The target is a DUF2312 domain-containing protein from Hyphomicrobiales.

Target sequence: MDKTTLLTLFTEARRRAEAGDLDIMAQYEIIRELEKQGLPSEKARAILARLIEAQDIDLAEMERLLDVMDQG

Starting nanobody, numbered sequentially: QVQLQESGGGLVQPGGSLRLSCAASGTIISLSIMGWYRQAPGKERELVASIASNGETLYAESVEGRFTISRDNVKNTLYLQMNSLKPEDTAMYYCRDYYSNSWGQGTQVTVSS

Modelled complex:
Amino acid sequence: MDKTTLLTLFTEARRRAEAGDLDIMAQYEIIRELEKQGLPSEKARAILARLIEAQDIDLAEMERLLDVMDQG
Amino acid sequence: QVQLQESGGGLVQPGGSLRLSCAASGTIISLSIMGWYRQAPGKERELVASIASNGETLYAESVEGRFTISRDNVKNTLYLQMNSLKPEDTAMYYCRDYYSNSWGQGTQVTVSS
């Protein structure tokens, strides 16, 4: 895989991970609001778990691509 | 600058329907968590519905089954379809973009016989 393709894939994974951080932060705020008001938060927490899982995938892809680029 | 403009509020009888719109500029709503909140007189602002960037939706129990949040990515517009309206739904309704923590100015919904 050439260097330009690796850089493109890495940049896209990084962009997704950055968006994922913002999603996770916003979802925590929603959960905090619900729980402060004594409202059910189970569905909101399930969404958070899926957002975290997606983030973990993107972070792992960034790490993998860095390893490939270092091997040259 | 993020700008959010709500519209579609009004006076409606119990059992009626309204569709609220939130036109957004300065942000791409498909890449953000967006929400609808409402505030009745003398009460705190409360979450009505949210839609995450992956499209998952969350509703307050009081509106689940009656309200539907959605978005049109081409028009960059967030919607709230409100069916089977009740007097307790009477409130000022606000659109929120969580990424920028921006709010619209609100649109009034009044459900009265």
């Amino acid at each position: 895989m050439d260097k330009t393709t690796l850089l493109t894939l890495f940049t896209e994974a990084r962009r997704r991970a950055e968006a994922g951080d913002l999603d996770i932060m916003a979802q925590y705020e929603i959960i905090r609001e619900l729980e402060k008001q004594g409202l059910p938060s189970e569905k909101a927490r399930a969404i958070l778990a899926r957002l975290i899982e997606a983030q973990d995938i993107d972070l792992a892809e960034m790490e993998r691509l860095l390893d490939v680029m270092d091997q040259g | 600058q993020v700008q959010l403009q709500e519209s579609g509020g009004g006076l409606v009888q119990p059992g009626g329907s309204l569709r609220l719109s939130c036109a957004a500029s300065g942000t791409i709503i498909s890449l953000s968590i967006m929400g609808w909140y409402r505030q009745a007189p003398g009460k705190e602002r409360e979450l009505v519905a949210s839609i995450a960037s992956n499209g998952e939706t969350l509703y307050a129990e009081s509106v689940e089954g009656r309200f539907t949040i959605s978005r049109d990515n081409v028009k960059n517009t967030l919607y709230l379809q409100m069916n089977s309206l009740k007097p307790e739904d009477t409130a000022m309704y606000y659109c929120r973009d969580y990424y920028s923590n921006s709010w619209g100015q609100g649109t009034q919904v009044t459900v009265s016989s």

All structures and outcomes here are computed, and none is confirmed by experiment.

The first replacement, Glu56Asp in the binder's CDR2 loop, appears to have little effect on predicted binding. Glutamate lies against target Ile47 and Arg50 and forms a salt bridge with the arginine. Aspartate, one methylene shorter, loses the packing against Arg50 but keeps the other interactions, which may explain the tolerance. The starting design is retained.

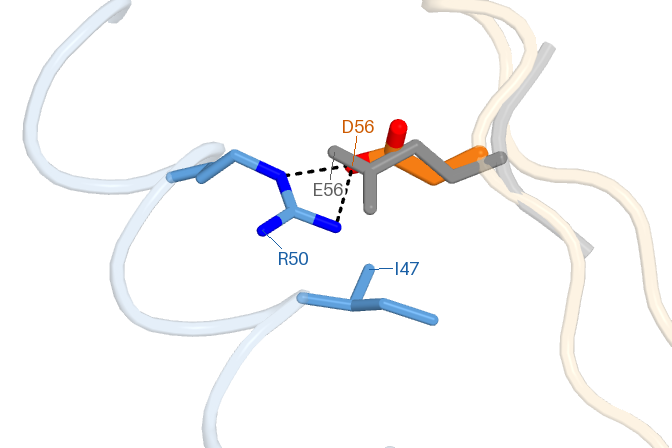
Glu56Asp is shown with the old side chain in gray, the new one in orange, and target Ile47 and Arg50 in blue. Here and below, any dashes link polar atoms that lie close in one sampled model; the text counts only contacts that most of the models share.

With Ser53Lys introduced in CDR2, predicted affinity falls sharply. Serine hydrogen-bonds to target Asp23, whereas the lysine variant cannot be placed reliably on the target. Although lysine offers a complementary charge, it may be too long for the site.

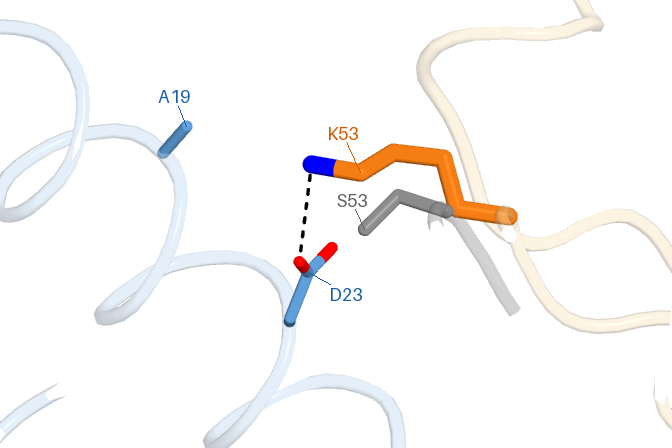
Ser53Lys is shown near target Ala19 and Asp23.

If Glu56Asn is made together with Arg96His and Tyr98Ile in CDR3, binding is expected to be far poorer. Originally, binder Glu56 pairs with target Arg50, Arg96 with target Glu29 and Glu33, and Tyr98 rests on target Ala26 and Ile30. No dependable complex emerges for the variant. Removing the charges behind three salt bridges is a plausible cause, although the replacements cannot be judged separately.

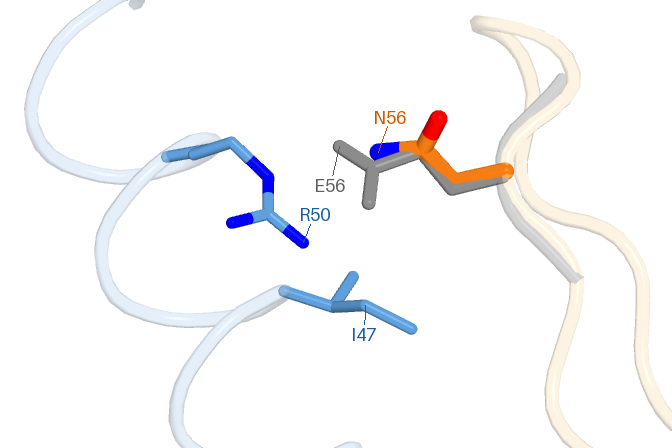
Glu56Asn is overlaid on the earlier pose beside target Ile47 and Arg50.

With Asn54Thr in place in CDR2, modelled binding is weaker than for the best design so far. Both residues only graze target Leu51, so the contacts do not explain the loss. Threonine's branching near the backbone may suit the loop less well.

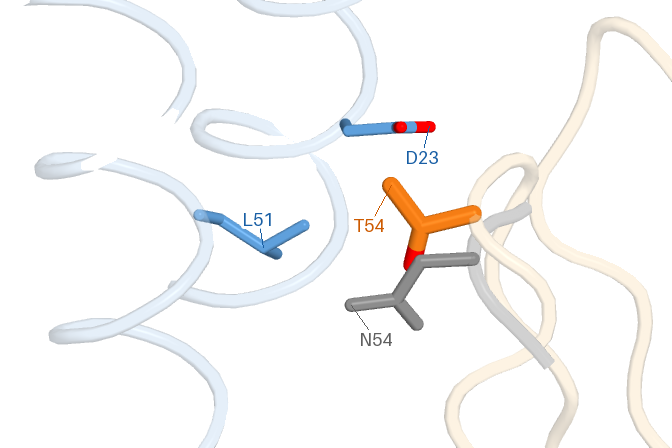
Asn54Thr is shown with target Asp23 and Leu51.

Combining Glu56Tyr and Leu58Ile in CDR2 with Tyr99Arg in CDR3 appears to impair predicted binding severely. Tyrosine cannot keep the salt bridge to target Arg50, isoleucine reshapes a side chain fitted against target Lys43, Ala44 and Ile47, and arginine replaces a ring lying on target Leu22. Any of these could contribute, and the new contacts are too uncertain to tell.

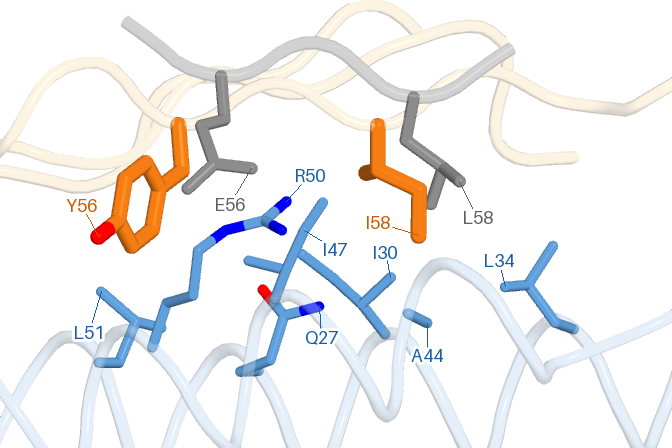
Leu58Ile and Glu56Tyr are shown with target residues including Ala44, Ile47 and Arg50.

With Ser53Phe introduced, computed affinity drops steeply. Phenylalanine has no hydroxyl to offer target Asp23, and the variant finds no well-defined binding position. Two chemically different large residues have now fared badly here, suggesting a need for small size, the hydrogen bond, or both.

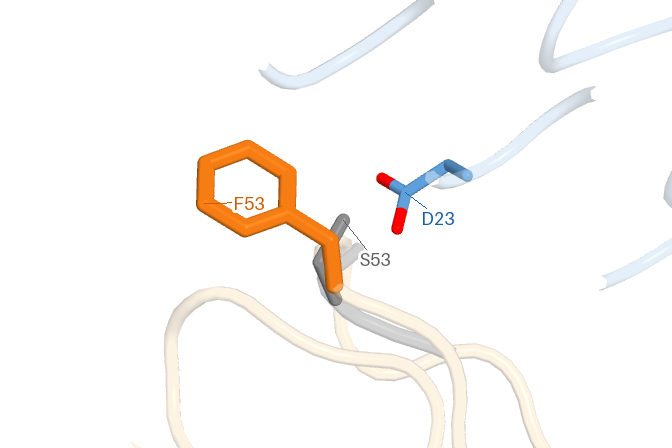
Ser53Phe is shown beside target Asp23.

If Ser53Ala, Tyr98Lys and Tyr99Phe are made, predicted binding is much poorer. Alanine removes the hydroxyl that bonds to target Asp23, and lysine puts a charge where a ring met target Ala26 and Ile30. Phenylalanine preserves the ring that touched target Leu22. The first two seem more disruptive, but the resulting complex is unreliable and no single cause is isolated.

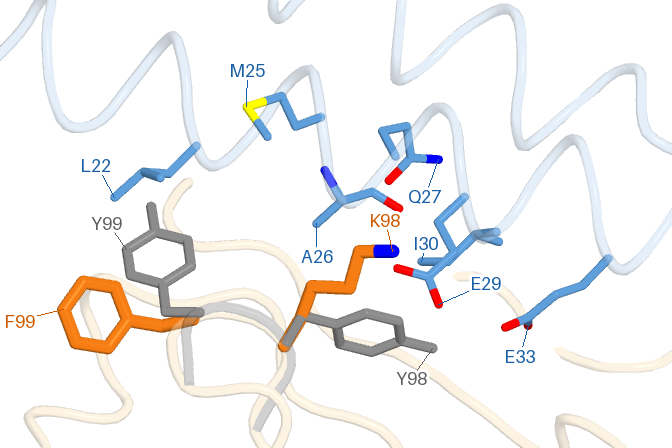
Tyr99Phe and Tyr98Lys are overlaid on the earlier pose near target Leu22, Ala26 and Ile30.

With Tyr99Trp in place, modelled binding is about the same as for the best design so far. The larger ring keeps tyrosine's contact with target Leu22 and also reaches target Ala19. The added contact brings no evident benefit, and tyrosine stays.

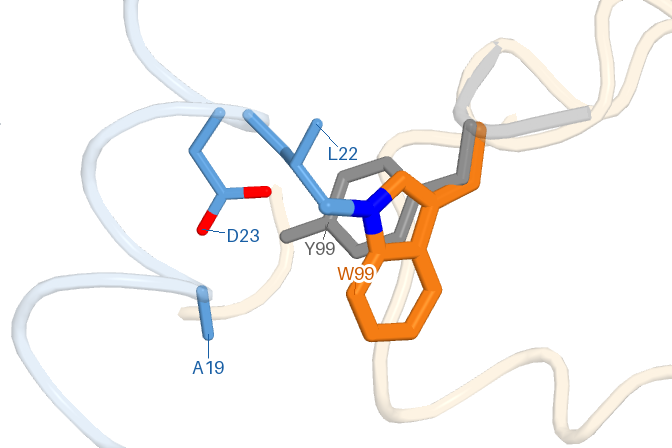
Tyr99Trp is shown with target Ala19, Leu22 and Asp23.

Together, Asn54Phe, Glu56Phe and Tyr98Ala appear to weaken predicted binding greatly. One new ring replaces a residue that skimmed target Leu51, another removes the charge paired with target Arg50, and alanine strips away the ring covering target Ala26 and Ile30. No convincing arrangement results, so the added hydrophobic bulk apparently cannot offset these losses.

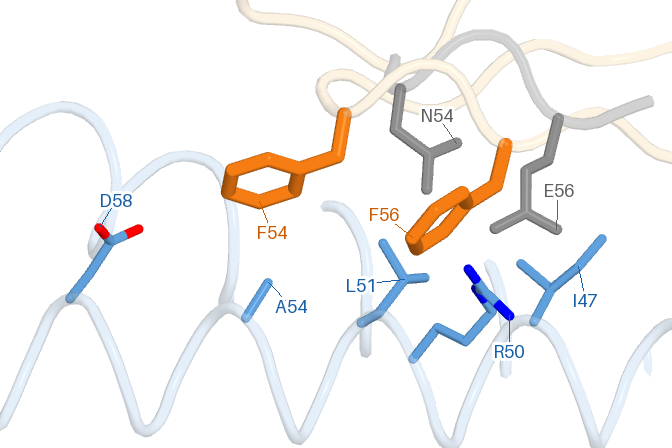
Glu56Phe and Asn54Phe are shown near target Ile47, Arg50 and Leu51.

With Tyr99Gly introduced, predicted affinity holds steady. Glycine gives up the contact with target Leu22 and makes no lasting one of its own, while binder Ile33 gains packing against target Ile30. Since both enlargement and removal are tolerated, this side chain seems to contribute little in the starting design, which remains the best so far.

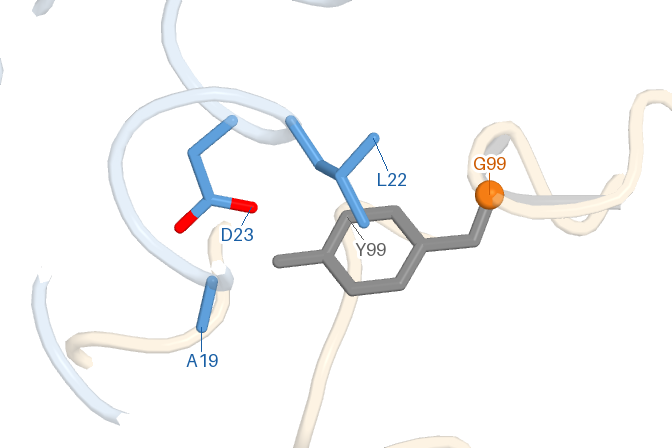
Tyr99Gly is shown with target Ala19, Leu22 and Asp23.

If Ser50Pro is made in CDR2, binding is expected to be far poorer. Serine only brushes target Ile30, hardly enough to explain why the variant lacks a reliable bound position. Proline restricts the backbone and removes its amide hydrogen, so it may distort the nanobody itself.

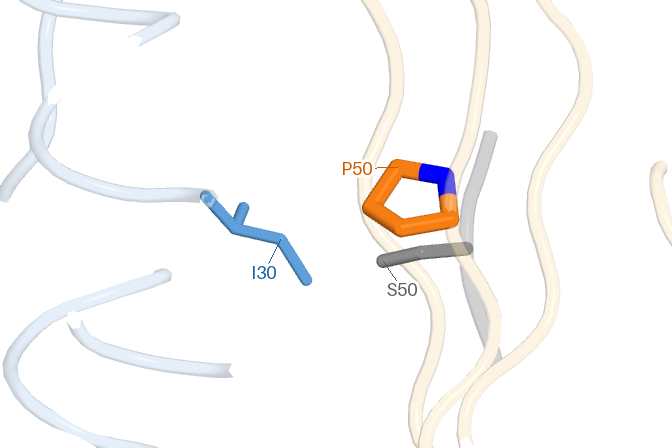
Ser50Pro is shown beside target Ile30.

With Tyr98Leu in place, predicted binding is stronger than for the best design so far. Tyrosine touches target Ala26 and Ile30, whereas leucine packs against Ile30 alone. A compact aliphatic side chain may fit this nonpolar patch of helix better and let neighboring residues settle. Leu98 is carried forward.

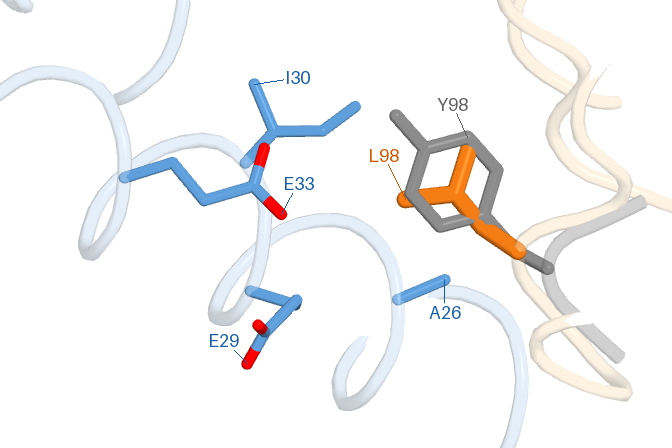
Tyr98Leu is shown with target Ala26, Glu29, Ile30 and Glu33.

The CDR2 replacements Ala52Leu, Glu56Asp and Leu58Asn appear to impair modelled binding severely. Beforehand, binder Ala52 grazes target Ile47, Glu56 pairs with target Arg50, and Leu58 lies against target Lys43 and Ala44. Afterward, no contacts can be assigned with confidence. Glu56Asp was tolerated alone, so suspicion falls on added bulk at position 52 or lost hydrophobic packing at 58.

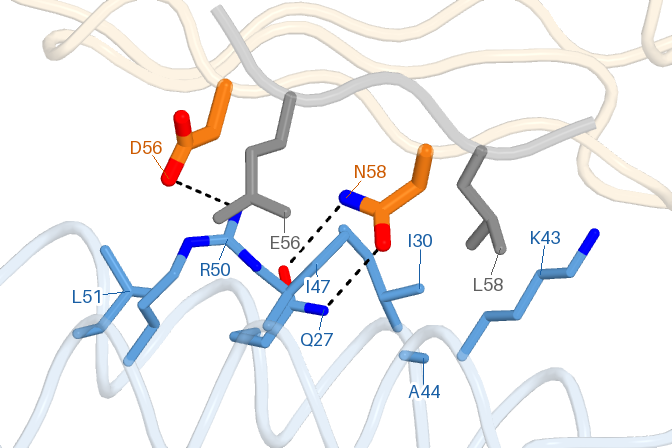
Leu58Asn and Glu56Asp are shown near target Lys43, Ala44, Ile47 and Arg50.

With Ile33Leu in CDR1 introduced alongside Asn54Met and Tyr99Arg, computed affinity falls. Binder residue 33 keeps target Ala26 and Gln27 but trades Asp23 for Ile30, while Met54 only skims target Leu51 and Ala54. In the Leu98 design, binder Tyr99 packs against target Leu22, Asp23 and Ala26 and hydrogen-bonds to Asp23 and the Ala19 backbone. Arginine retains only the Leu22 contact, which may account for part of the decline.

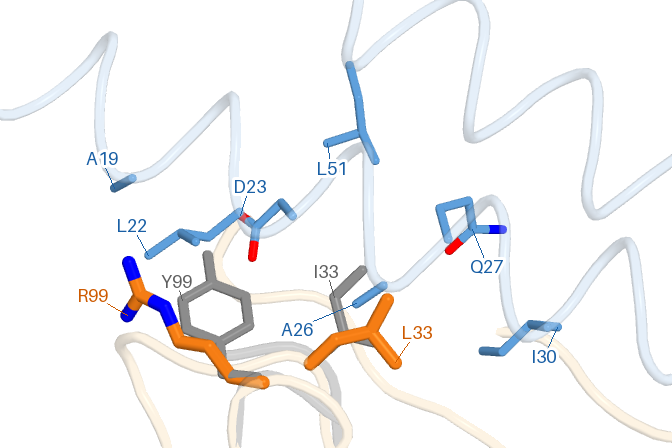
Ile33Leu and Tyr99Arg are shown near target Leu22, Asp23, Ala26 and Ile30.

If Leu31Ala in CDR1 is made with Ser50Gly and Glu56Met, predicted binding is much poorer. Binder Leu31 and Ser50 have only glancing contacts with target Asp23 and Ile30, respectively, while Glu56 supplies the salt bridge to target Arg50. The variant's placement is uncertain, but lost charge and weaker loop support are both possible causes.

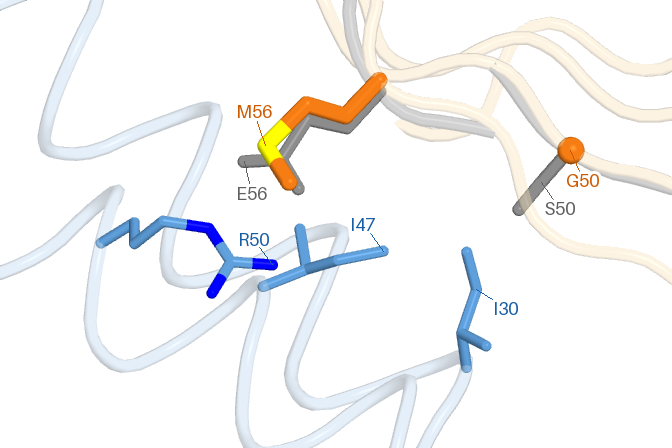
Glu56Met and Ser50Gly are overlaid on the earlier pose with target Ile30, Ile47 and Arg50.

With Leu31Met, Ala52Pro and Glu56Gly in place, modelled binding is far weaker than for the best design so far. The first two alter residues that lightly touch target Asp23 and Ile47, and the third removes the partner of target Arg50. No trustworthy complex results, perhaps because proline and glycine together change the shape of CDR2.

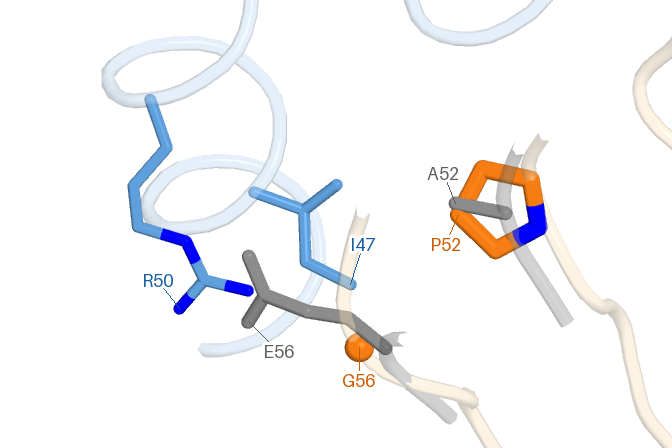
Glu56Gly and Ala52Pro are shown with target Ile47 and Arg50.

Combining Ile33Ala, Ala52Leu and Glu56Asp appears to improve predicted binding greatly. Binder residue 33 largely withdraws from target Asp23, Ala26 and Gln27, while residue 52 exchanges a slight touch on target Ile47 for packing against Asp23 and Leu51. Binder Asp56 loses the salt bridge and only grazes target Ile47 and Arg50, but binder Ser53 and Asn54 gain backbone hydrogen bonds to target Asp23. Such bonds suit a carboxylate, which can accept several at once.

Ala52Leu and Glu56Asp fared badly earlier, when accompanied by Ile33 and Asn58 in the binder. Alanine at 33 may make room for Leu52, keeping Leu58 may be decisive, or both may matter. All three replacements are carried forward.

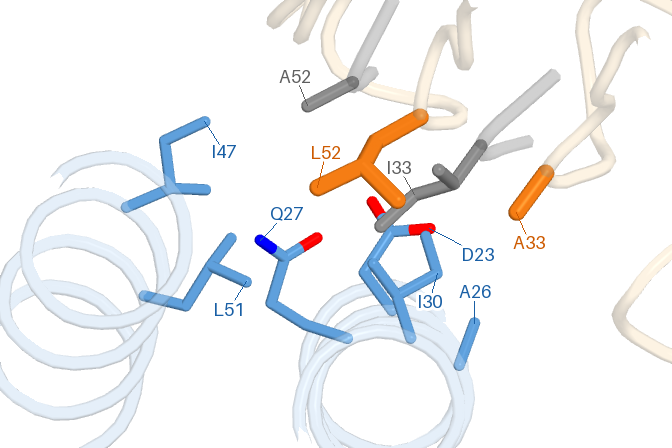
Ile33Ala and Ala52Leu are shown near target Asp23, Ala26, Ile47 and Leu51.

With Leu52Lys introduced, predicted affinity falls sharply. Leucine fits against target Asp23 and Leu51, whereas the lysine variant has no clear binding position. Burying a charge beside target Leu51 probably costs more than pairing with the aspartate could repay.

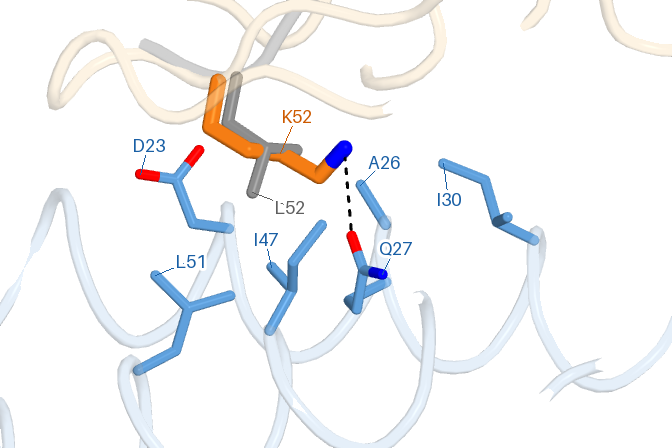
Leu52Lys is shown near target Asp23, Gln27, Ile47 and Leu51.

If Ala33Ser is made, binding is expected to be poorer. Alanine just brushes target Asp23 and Ala26, while serine hydrogen-bonds to Asp23. However, binder Ser53 and Asn54 lose their backbone bonds to that residue, and binder Arg96 loses its salt bridge to target Glu29. The new hydroxyl may compete with a better arrangement, and alanine stays.

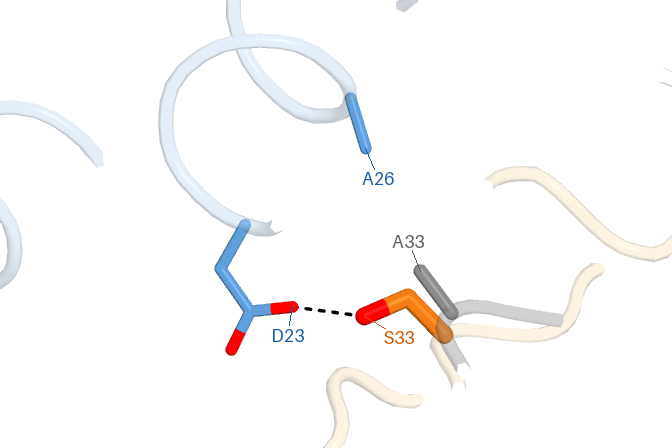
Ala33Ser is shown with target Asp23 and Ala26.

The best design overall carries Ile33Ala, Ala52Leu, Glu56Asp and Tyr98Leu. Its interface is modelled with confidence, and it is predicted to bind far better than the starting nanobody.

Final sequence: QVQLQESGGGLVQPGGSLRLSCAASGTIISLSAMGWYRQAPGKERELVASILSNGDTLYAESVEGRFTISRDNVKNTLYLQMNSLKPEDTAMYYCRDLYSNSWGQGTQVTVSS

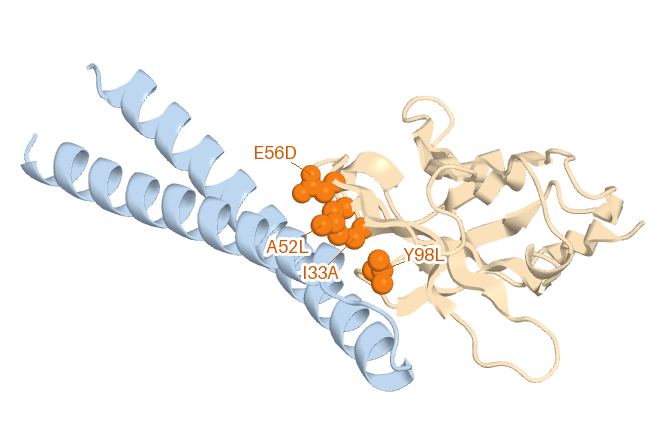
The final complex is shown with the target in pale blue, the binder in pale orange, and the replaced side chains as orange spheres.

The predictions favor a binder that surrounds target Asp23 with hydrogen bonds, supplied by Ser53, Tyr99 and the backbone at positions 53 and 54. They favor small, nonpolar Ala33 together with Leu52, which reaches target Leu51. Leucine also suits position 98, against target Ile30, and position 58, against target Lys43, Ala44 and Ile47. Position 56 accepts either acidic residue, and its salt bridge is dispensable in the final design. Position 99 was tolerant in the starting design but may matter more once it bonds to target Asp23.

The favored interface also includes contacts never tested individually. Binder Arg96 pairs with target Glu29 and Glu33. In the binder's framework, Tyr37 hydrogen-bonds to target Glu33, Glu44 and the Arg45 backbone bond to target Gln37, Glu61 rests on target Pro40, and Glu64 pairs with target Lys43.

The predictions disfavor large residues at binder position 53, lysine at 52, proline at 50, threonine at 54, and serine at 33, where an added hydrogen bond seems to displace more useful ones.